# Fitting a helical minibinder to a Bro-N domain protein

How can a small helical protein cover a surface of aromatic and aliphatic side chains while also satisfying the charges and exposed backbone around it? That is the problem posed by this site on a bacterial Bro-N domain-containing protein. All structures and binding outcomes here come from computation, not measurement.

Target sequence: MNTEQALVAFEDYKIRRFYDARDETWYFSVIDIVAALTDSVNPRDYWFKMKIRVKTEAGLELSTICRQLKMKSPDGKMRATDCSDVKGLLRIIQSIPSPKALSYAAWRSEEVDLPLRTT

Starting binder, 91 residues: MSIKEELEEALQKLAKRLDPDTAEAIRKAFPSIINGTADNIDDISKKLKKQFFLLKLLIYTSSDGDDDDYEDELKYFRKLLKRFLEEKEEE

The binder meets the target with helices 2, 3 and 4. Each variant is built on the reference, the best design so far, and compared with it. Target residues are labelled as such; all others are the binder's.

## 1. Positions 48 and 49

Helix 3 changes from L to S at position 48 and K to R at position 49. L48 has no stable target contact, while K49 lies against target W107.

The pair is predicted to impair binding. No reliable bound arrangement emerges, so contacts cannot explain why, though serine may weaken the helix.

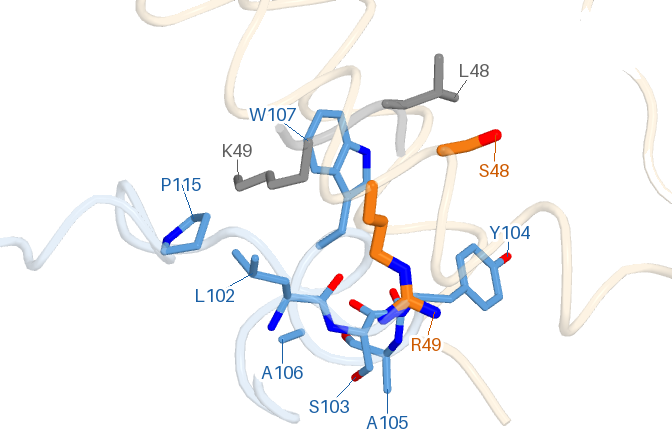
L to S at 48 and K to R at 49, overlaid on the reference pose near target Y104 and W107, with old side chains gray, new ones orange and target residues blue. The close-ups each come from a single predicted structure, whose polar contacts are dashed; only those that persist from model to model count as bonds in the text.

## 2. Positions 54 and 78

This variant changes L to K at position 54 and R to Q at position 78. L54, in helix 3, touches target L89, L90 and I93. R78, in helix 4, touches target W107 and forms salt bridges with target E110 and D113.

Predicted binding is impaired, and the binder's placement is uncertain. Burying a charge among hydrophobic side chains is a plausible cause, though glutamine also gives up the salt bridges.

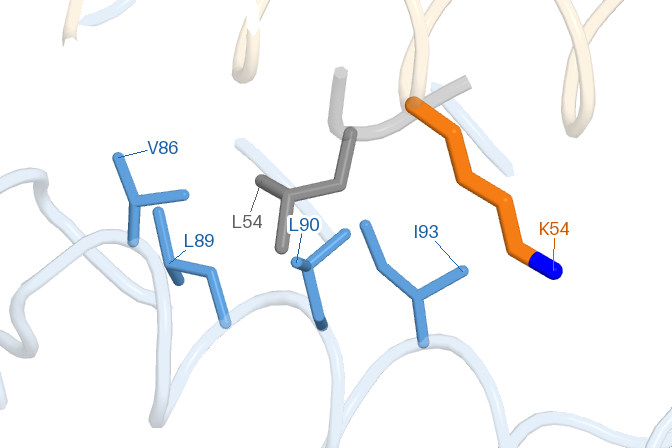
L to K at 54, beside target L89, L90 and I93.

## 3. Positions 37 and 78

The changes are T to P at position 37, a loop site with no lasting target contact, and R to K at position 78, where arginine pairs with target E110 and D113.

Together they are predicted to improve binding, and this variant becomes the reference. P37 makes no stable contact and K78 only grazes target W107. L57 gains target F28, while Y60 loses a hydrogen bond to the backbone of target A9. These contacts offer little explanation; proline may stiffen the loop.

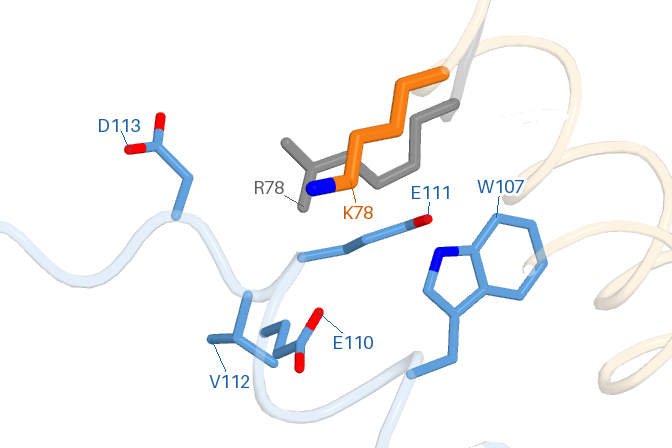
R to K at 78, near target W107, E110 and D113.

## 4. Positions 57 and 58

Helix 3 takes L to T at position 57 and L to F at position 58. L57 contacts target F10, I15 and F28; L58 contacts target F28 and V86.

These changes are predicted to impair binding. T57 keeps only target F28, and F58 meets target V86, L89 and L90. Despite gains elsewhere, short, polar threonine probably covers the target's strands too poorly.

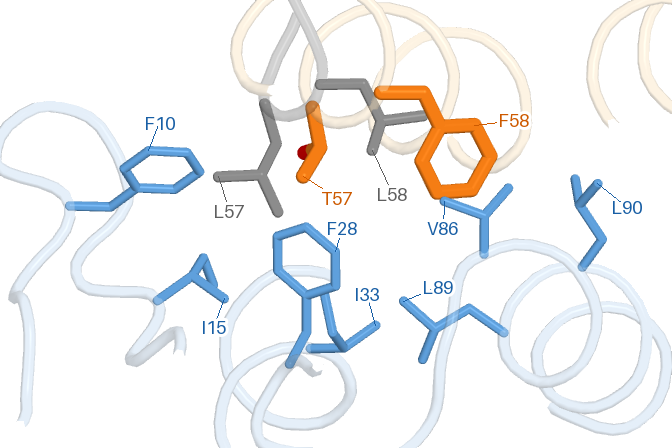
L to T at 57 and L to F at 58, among target F10, I15, F28 and V86.

## 5. Position 46

The only change is K to S at position 46, in helix 3, where lysine rests on target S98 and L102.

It is predicted to improve binding greatly and enters the reference. S46 and D43 both form hydrogen bonds to target S98, Q51 reaches target L90, and T61 reaches target W26. A small polar residue probably lets the helix settle closer to this target loop.

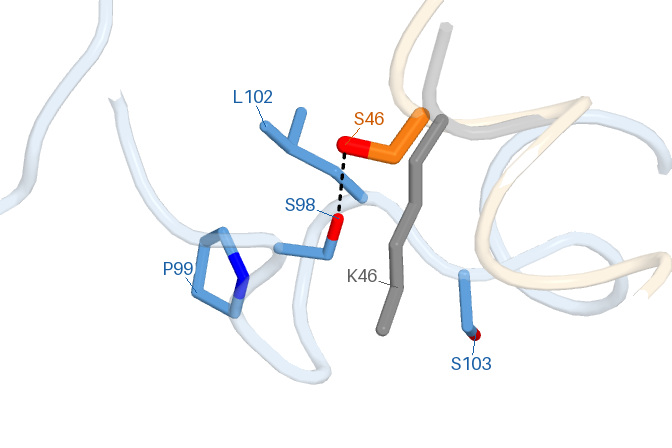
K to S at 46, beside target S98 and L102.

## 6. Positions 49 and 60

Next come K to A at position 49 and Y to N at position 60, both in helix 3. K49 touches target W107, and Y60 covers target V8 and F10.

The prediction is impaired binding. A49 still touches target W107, but N60 merely brushes target V8, and D43 loses its bond to target S98. Removing the aromatic cover is a likely cost.

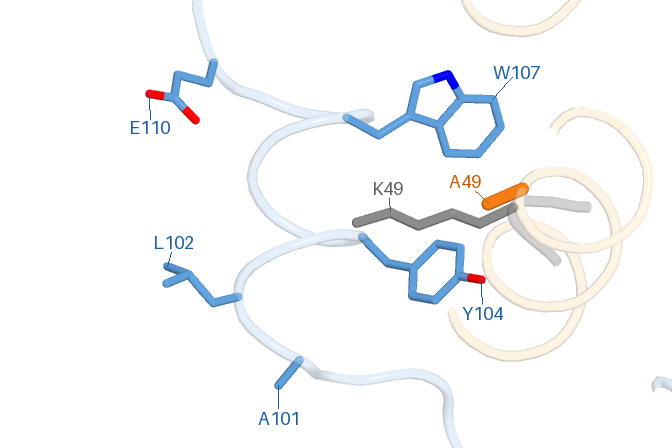
K to A at 49, near target Y104 and W107.

## 7. Positions 58 and 81

This variant combines L to I at position 58 with L to K at position 81. L58 sits against target F28 and V86, and L81, in helix 4, against target W107.

The combination is predicted to impair binding severely, leaving no dependable pose. Isoleucine's early branch may fit the helix poorly, or lysine may bring charge into a nonpolar contact.

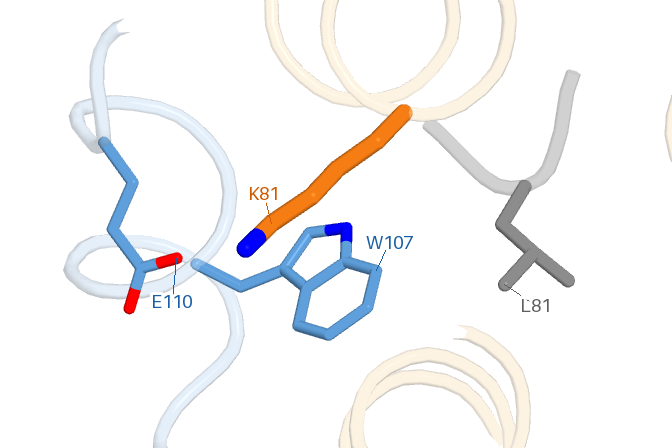
L to K at 81, overlaid on the reference pose near target W107 and E110.

## 8. Positions 53 and 85

The changes are F to D at position 53, in helix 3, and L to Y at position 85, in helix 4. F53 nestles among target F10, A36 and L37, while L85 grazes target W107.

Predicted binding is strongly impaired, and the binder cannot be placed reliably. Aspartate is the likelier cause, since stripping water from a carboxylate in a hydrophobic pocket is costly.

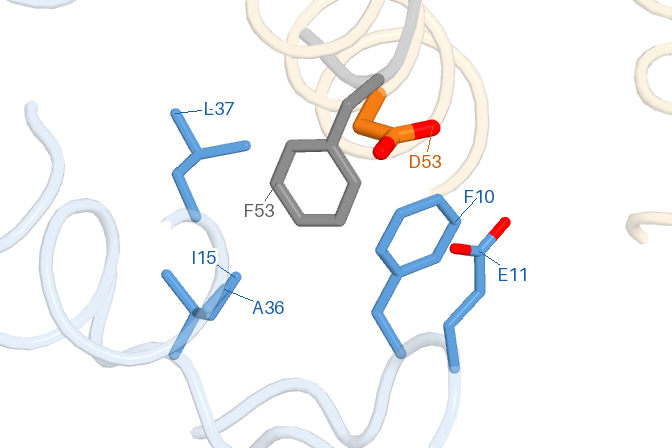
F to D at 53, overlaid on the reference pose near target F10, A36 and L37.

## 9. Positions 46 and 53

Here S to L at position 46 accompanies F to L at position 53. S46 hydrogen-bonds to target S98, and F53 contacts target F10, A36 and L37.

This is predicted to impair binding greatly. The binder shifts, L53 only skims target L37, and both hydrogen bonds to target S98 disappear. Leucine may be too bulky at 46, too small at 53, or both.

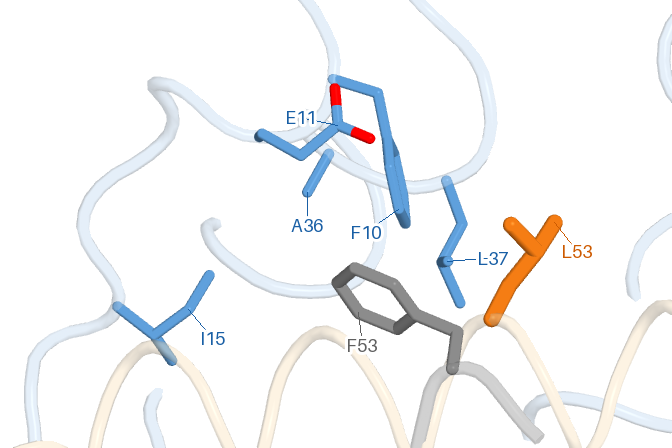
F to L at 53, among target F10, A36 and L37.

## 10. Positions 47 and 78

The variant carries K to R at position 47, in helix 3, and K to L at position 78. K47 touches target Q94; K78 touches target W107 and, in the current reference, pairs with target E110.

Modelled binding is impaired. R47 finds no stable partner, and L78 keeps target W107 without the salt bridge. Losing that charge pair may matter, as may T61 leaving target W26 and F28.

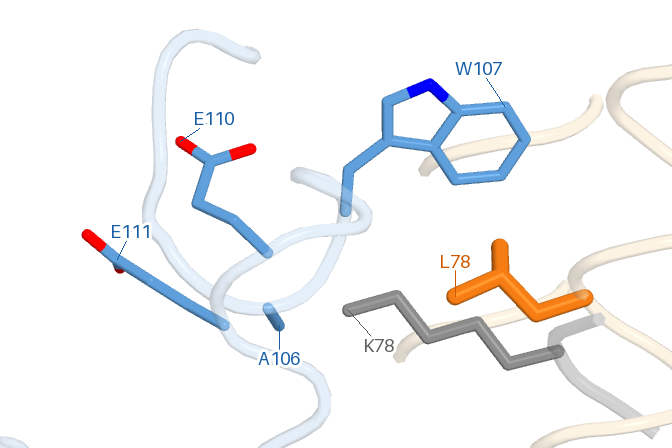
K to L at 78, beside target W107 and E110.

## 11. Positions 21 and 58

The changes are D to N at position 21, in helix 2, and L to M at position 58. D21 brushes target K87, and L58 contacts target F28 and V86.

The pair is predicted to improve binding, and both carry forward. N21 has no stable contact, M58 keeps leucine's partners, and L54 gains target I33. Flexible methionine may ease the packing, although removing the charge at 21 could also contribute.

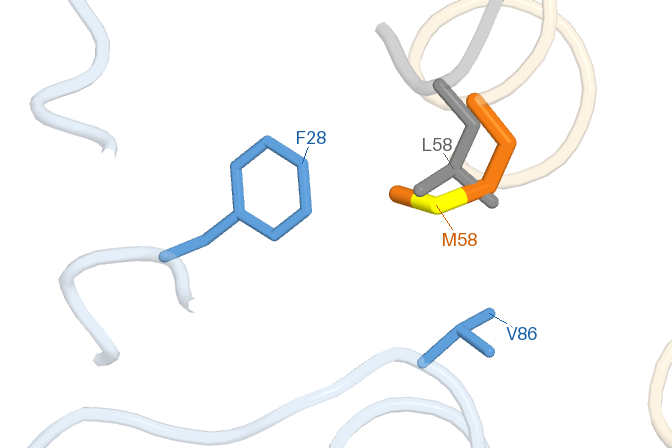
L to M at 58, against target F28 and V86.

## 12. Positions 61 and 70

This variant changes T to V at position 61, in helix 3, and Y to R at position 70, in helix 4. T61 hydrogen-bonds to target R17 and touches target W26 and F28; Y70 grazes target L114.

Binding is predicted to be sharply impaired. V61 instead meets target V8 and R17, R70 has no lasting contact, and L54 loses target I33. Valine resembles threonine in shape, so the missing hydroxyl may matter, but R70 could also disturb the fold.

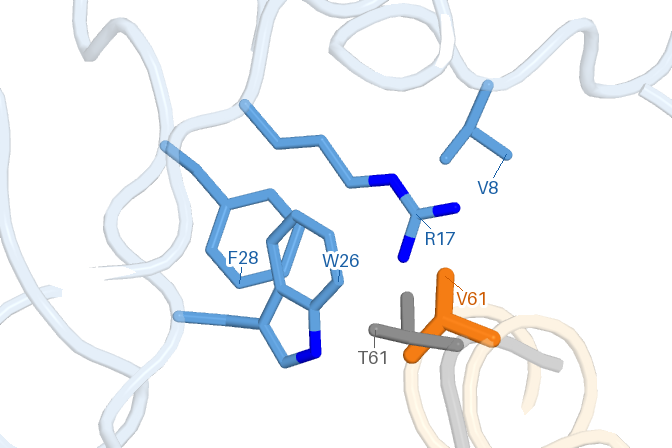
T to V at 61, among target V8, R17, W26 and F28.

## 13. Positions 26 and 42

Helix 2 takes I to F at position 26, and helix 3 takes D to N at position 42. I26 scarcely reaches target V86, and D42 just brushes target P99.

These changes are predicted to improve binding and join the reference. F26 lies against target V86 and L90, while N42 hydrogen-bonds to target S103 and the backbone of target P99. The larger ring and the amide, which can donate hydrogen bonds, plausibly outweigh K50's lost bond to the backbone of target I93.

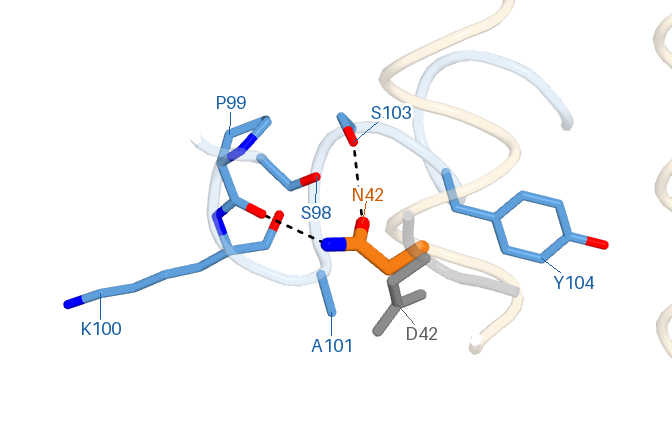
D to N at 42, near target P99 and S103, with the old binder overlaid on the new pose.

## 14. Positions 51 and 61

Helix 3 receives Q to K at position 51 and T to A at position 61. Q51 lightly touches target L90 and I93; T61 rests on target W26 and F28.

The variant is predicted to impair binding. K51 makes only glancing contacts, A61 just reaches target R17, and K56 stops packing against target E11. Lost contact with the two aromatic rings may be responsible.

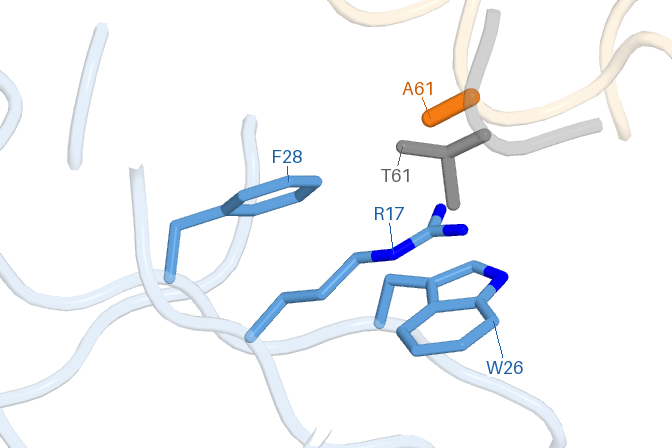
T to A at 61, near target R17, W26 and F28.

## 15. Positions 22 and 61

Now T to S at position 22, in helix 2, accompanies T to A at position 61. T22 contacts target V86, and T61 contacts target W26 and F28.

Predicted binding is essentially unchanged, so the reference stays. S22 only grazes target V86, but here A61 touches target W26 and hydrogen-bonds to it through its own backbone. That arrangement may compensate for the smaller side chains.

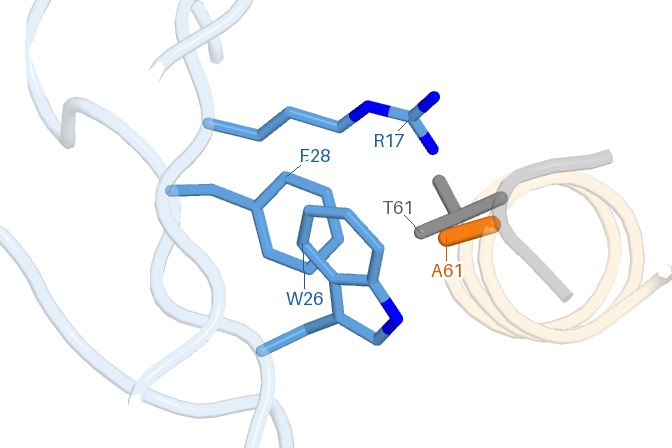
T to A at 61, with target R17, W26 and F28.

## 16. Positions 61 and 82

This variant pairs T to A at position 61 with K to N at position 82. T61 lies on target W26 and F28; K82, in helix 4, touches target W107 and bonds to its backbone.

The pair is predicted to impair binding. N82 still touches and hydrogen-bonds to target W107, but A61 only brushes target R17. The binder shifts, and N42 and D43 lose their bonds to target P99 and S98, which probably contributes.

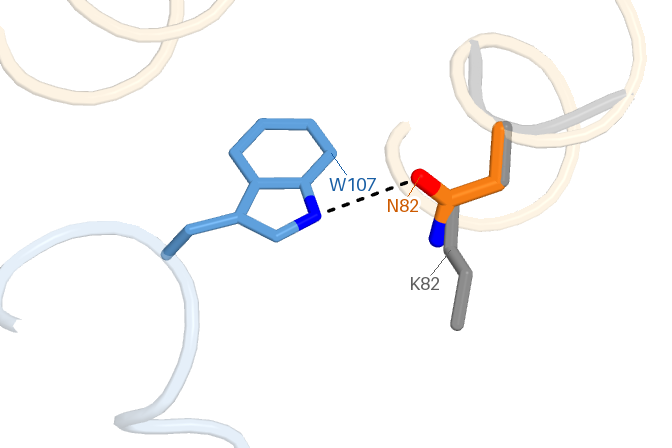
K to N at 82, beside target W107, with the old binder overlaid on the new pose.

## 17. Positions 45 and 82

The changes are S to A at position 45, in helix 3, and K to N at position 82. S45 touches target Y104, and K82 engages target W107.

Modelled binding holds about level, and neither change is kept. A45 retains target Y104, while N82 moves to target R108 and bonds to its backbone. One backbone partner seems to substitute for another.

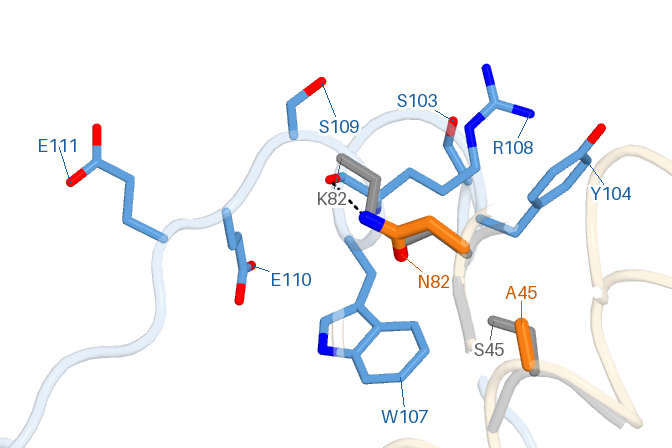
S to A at 45 and K to N at 82, near target Y104, W107 and R108.

## 18. Positions 57 and 60

Here the changes are L to A at position 57 and Y to L at position 60. L57 contacts target F10, I15 and F28, and Y60 covers target V8 and F10.

They are predicted to impair binding severely. Each new residue keeps only target F10, the pose moves, and hydrogen bonds to target S98 and P99 vanish. Reduced bulk against the strands probably unseats helix 3.

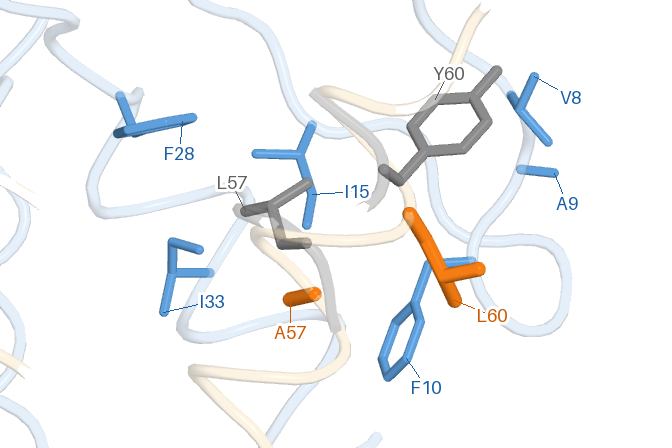
L to A at 57 and Y to L at 60, among target V8, F10, I15 and F28.

## 19. Position 61

The change T to A at position 61 now appears alone, replacing the side chain that meets target W26 and F28.

It is predicted to impair binding. A61 only skims target R17, and the binder shifts. K50 and Y60 gain bonds to the target backbone, but N42 loses its bond to target P99. Threonine probably helps seat the helix: alanine breaks even only in variant 15, where contact with target W26 survives.

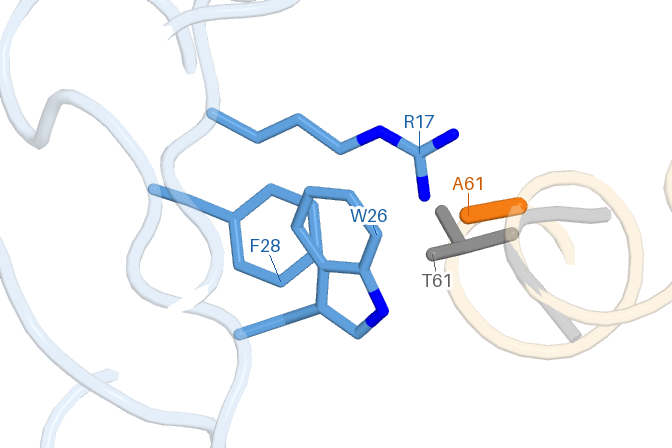
T to A at 61, beside target R17, W26 and F28.

## The final design

The best design is variant 13, with greatly improved predicted binding over the start. It carries N21, F26, P37, N42, S46, M58 and K78. Of these, only S46 is tested alone.

Final sequence: MSIKEELEEALQKLAKRLDPNTAEAFRKAFPSIINGPADNINDISSKLKKQFFLLKLMIYTSSDGDDDDYEDELKYFKKLLKRFLEEKEEE

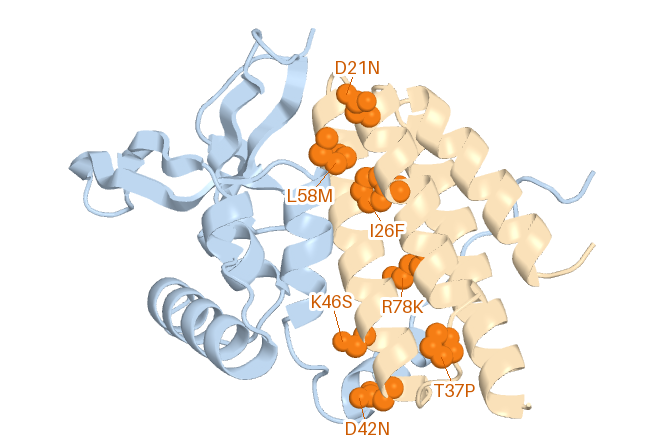
The final complex, with the target pale blue, the binder pale orange and side chains that differ from the start as orange spheres.

## What this target wants

The predictions favor a well-filled hydrophobic face on helix 3. That means an aromatic ring at 53 against target F10, A36 and L37, leucine at 54 against target L89, L90 and I93, and the bulk of L57 and Y60 over the strands. Flexible M58 suits target F28 and V86, threonine at 61 suits target W26 and F28, and the binder's F26 extends the face from helix 2.

Beside target S98 and P99, they favor compact polar residues: N42, D43 and especially S46. Around target W107, the best design keeps K49, K78, L81 and K82, although asparagine at 82 is tolerated alongside alanine at 45.

The predictions argue against charge at 53, 54 or 81, smaller side chains at 53, 57, 60 or 61, and bulk at 46. Most of these warnings come from paired changes, so the blame on any one position remains an inference.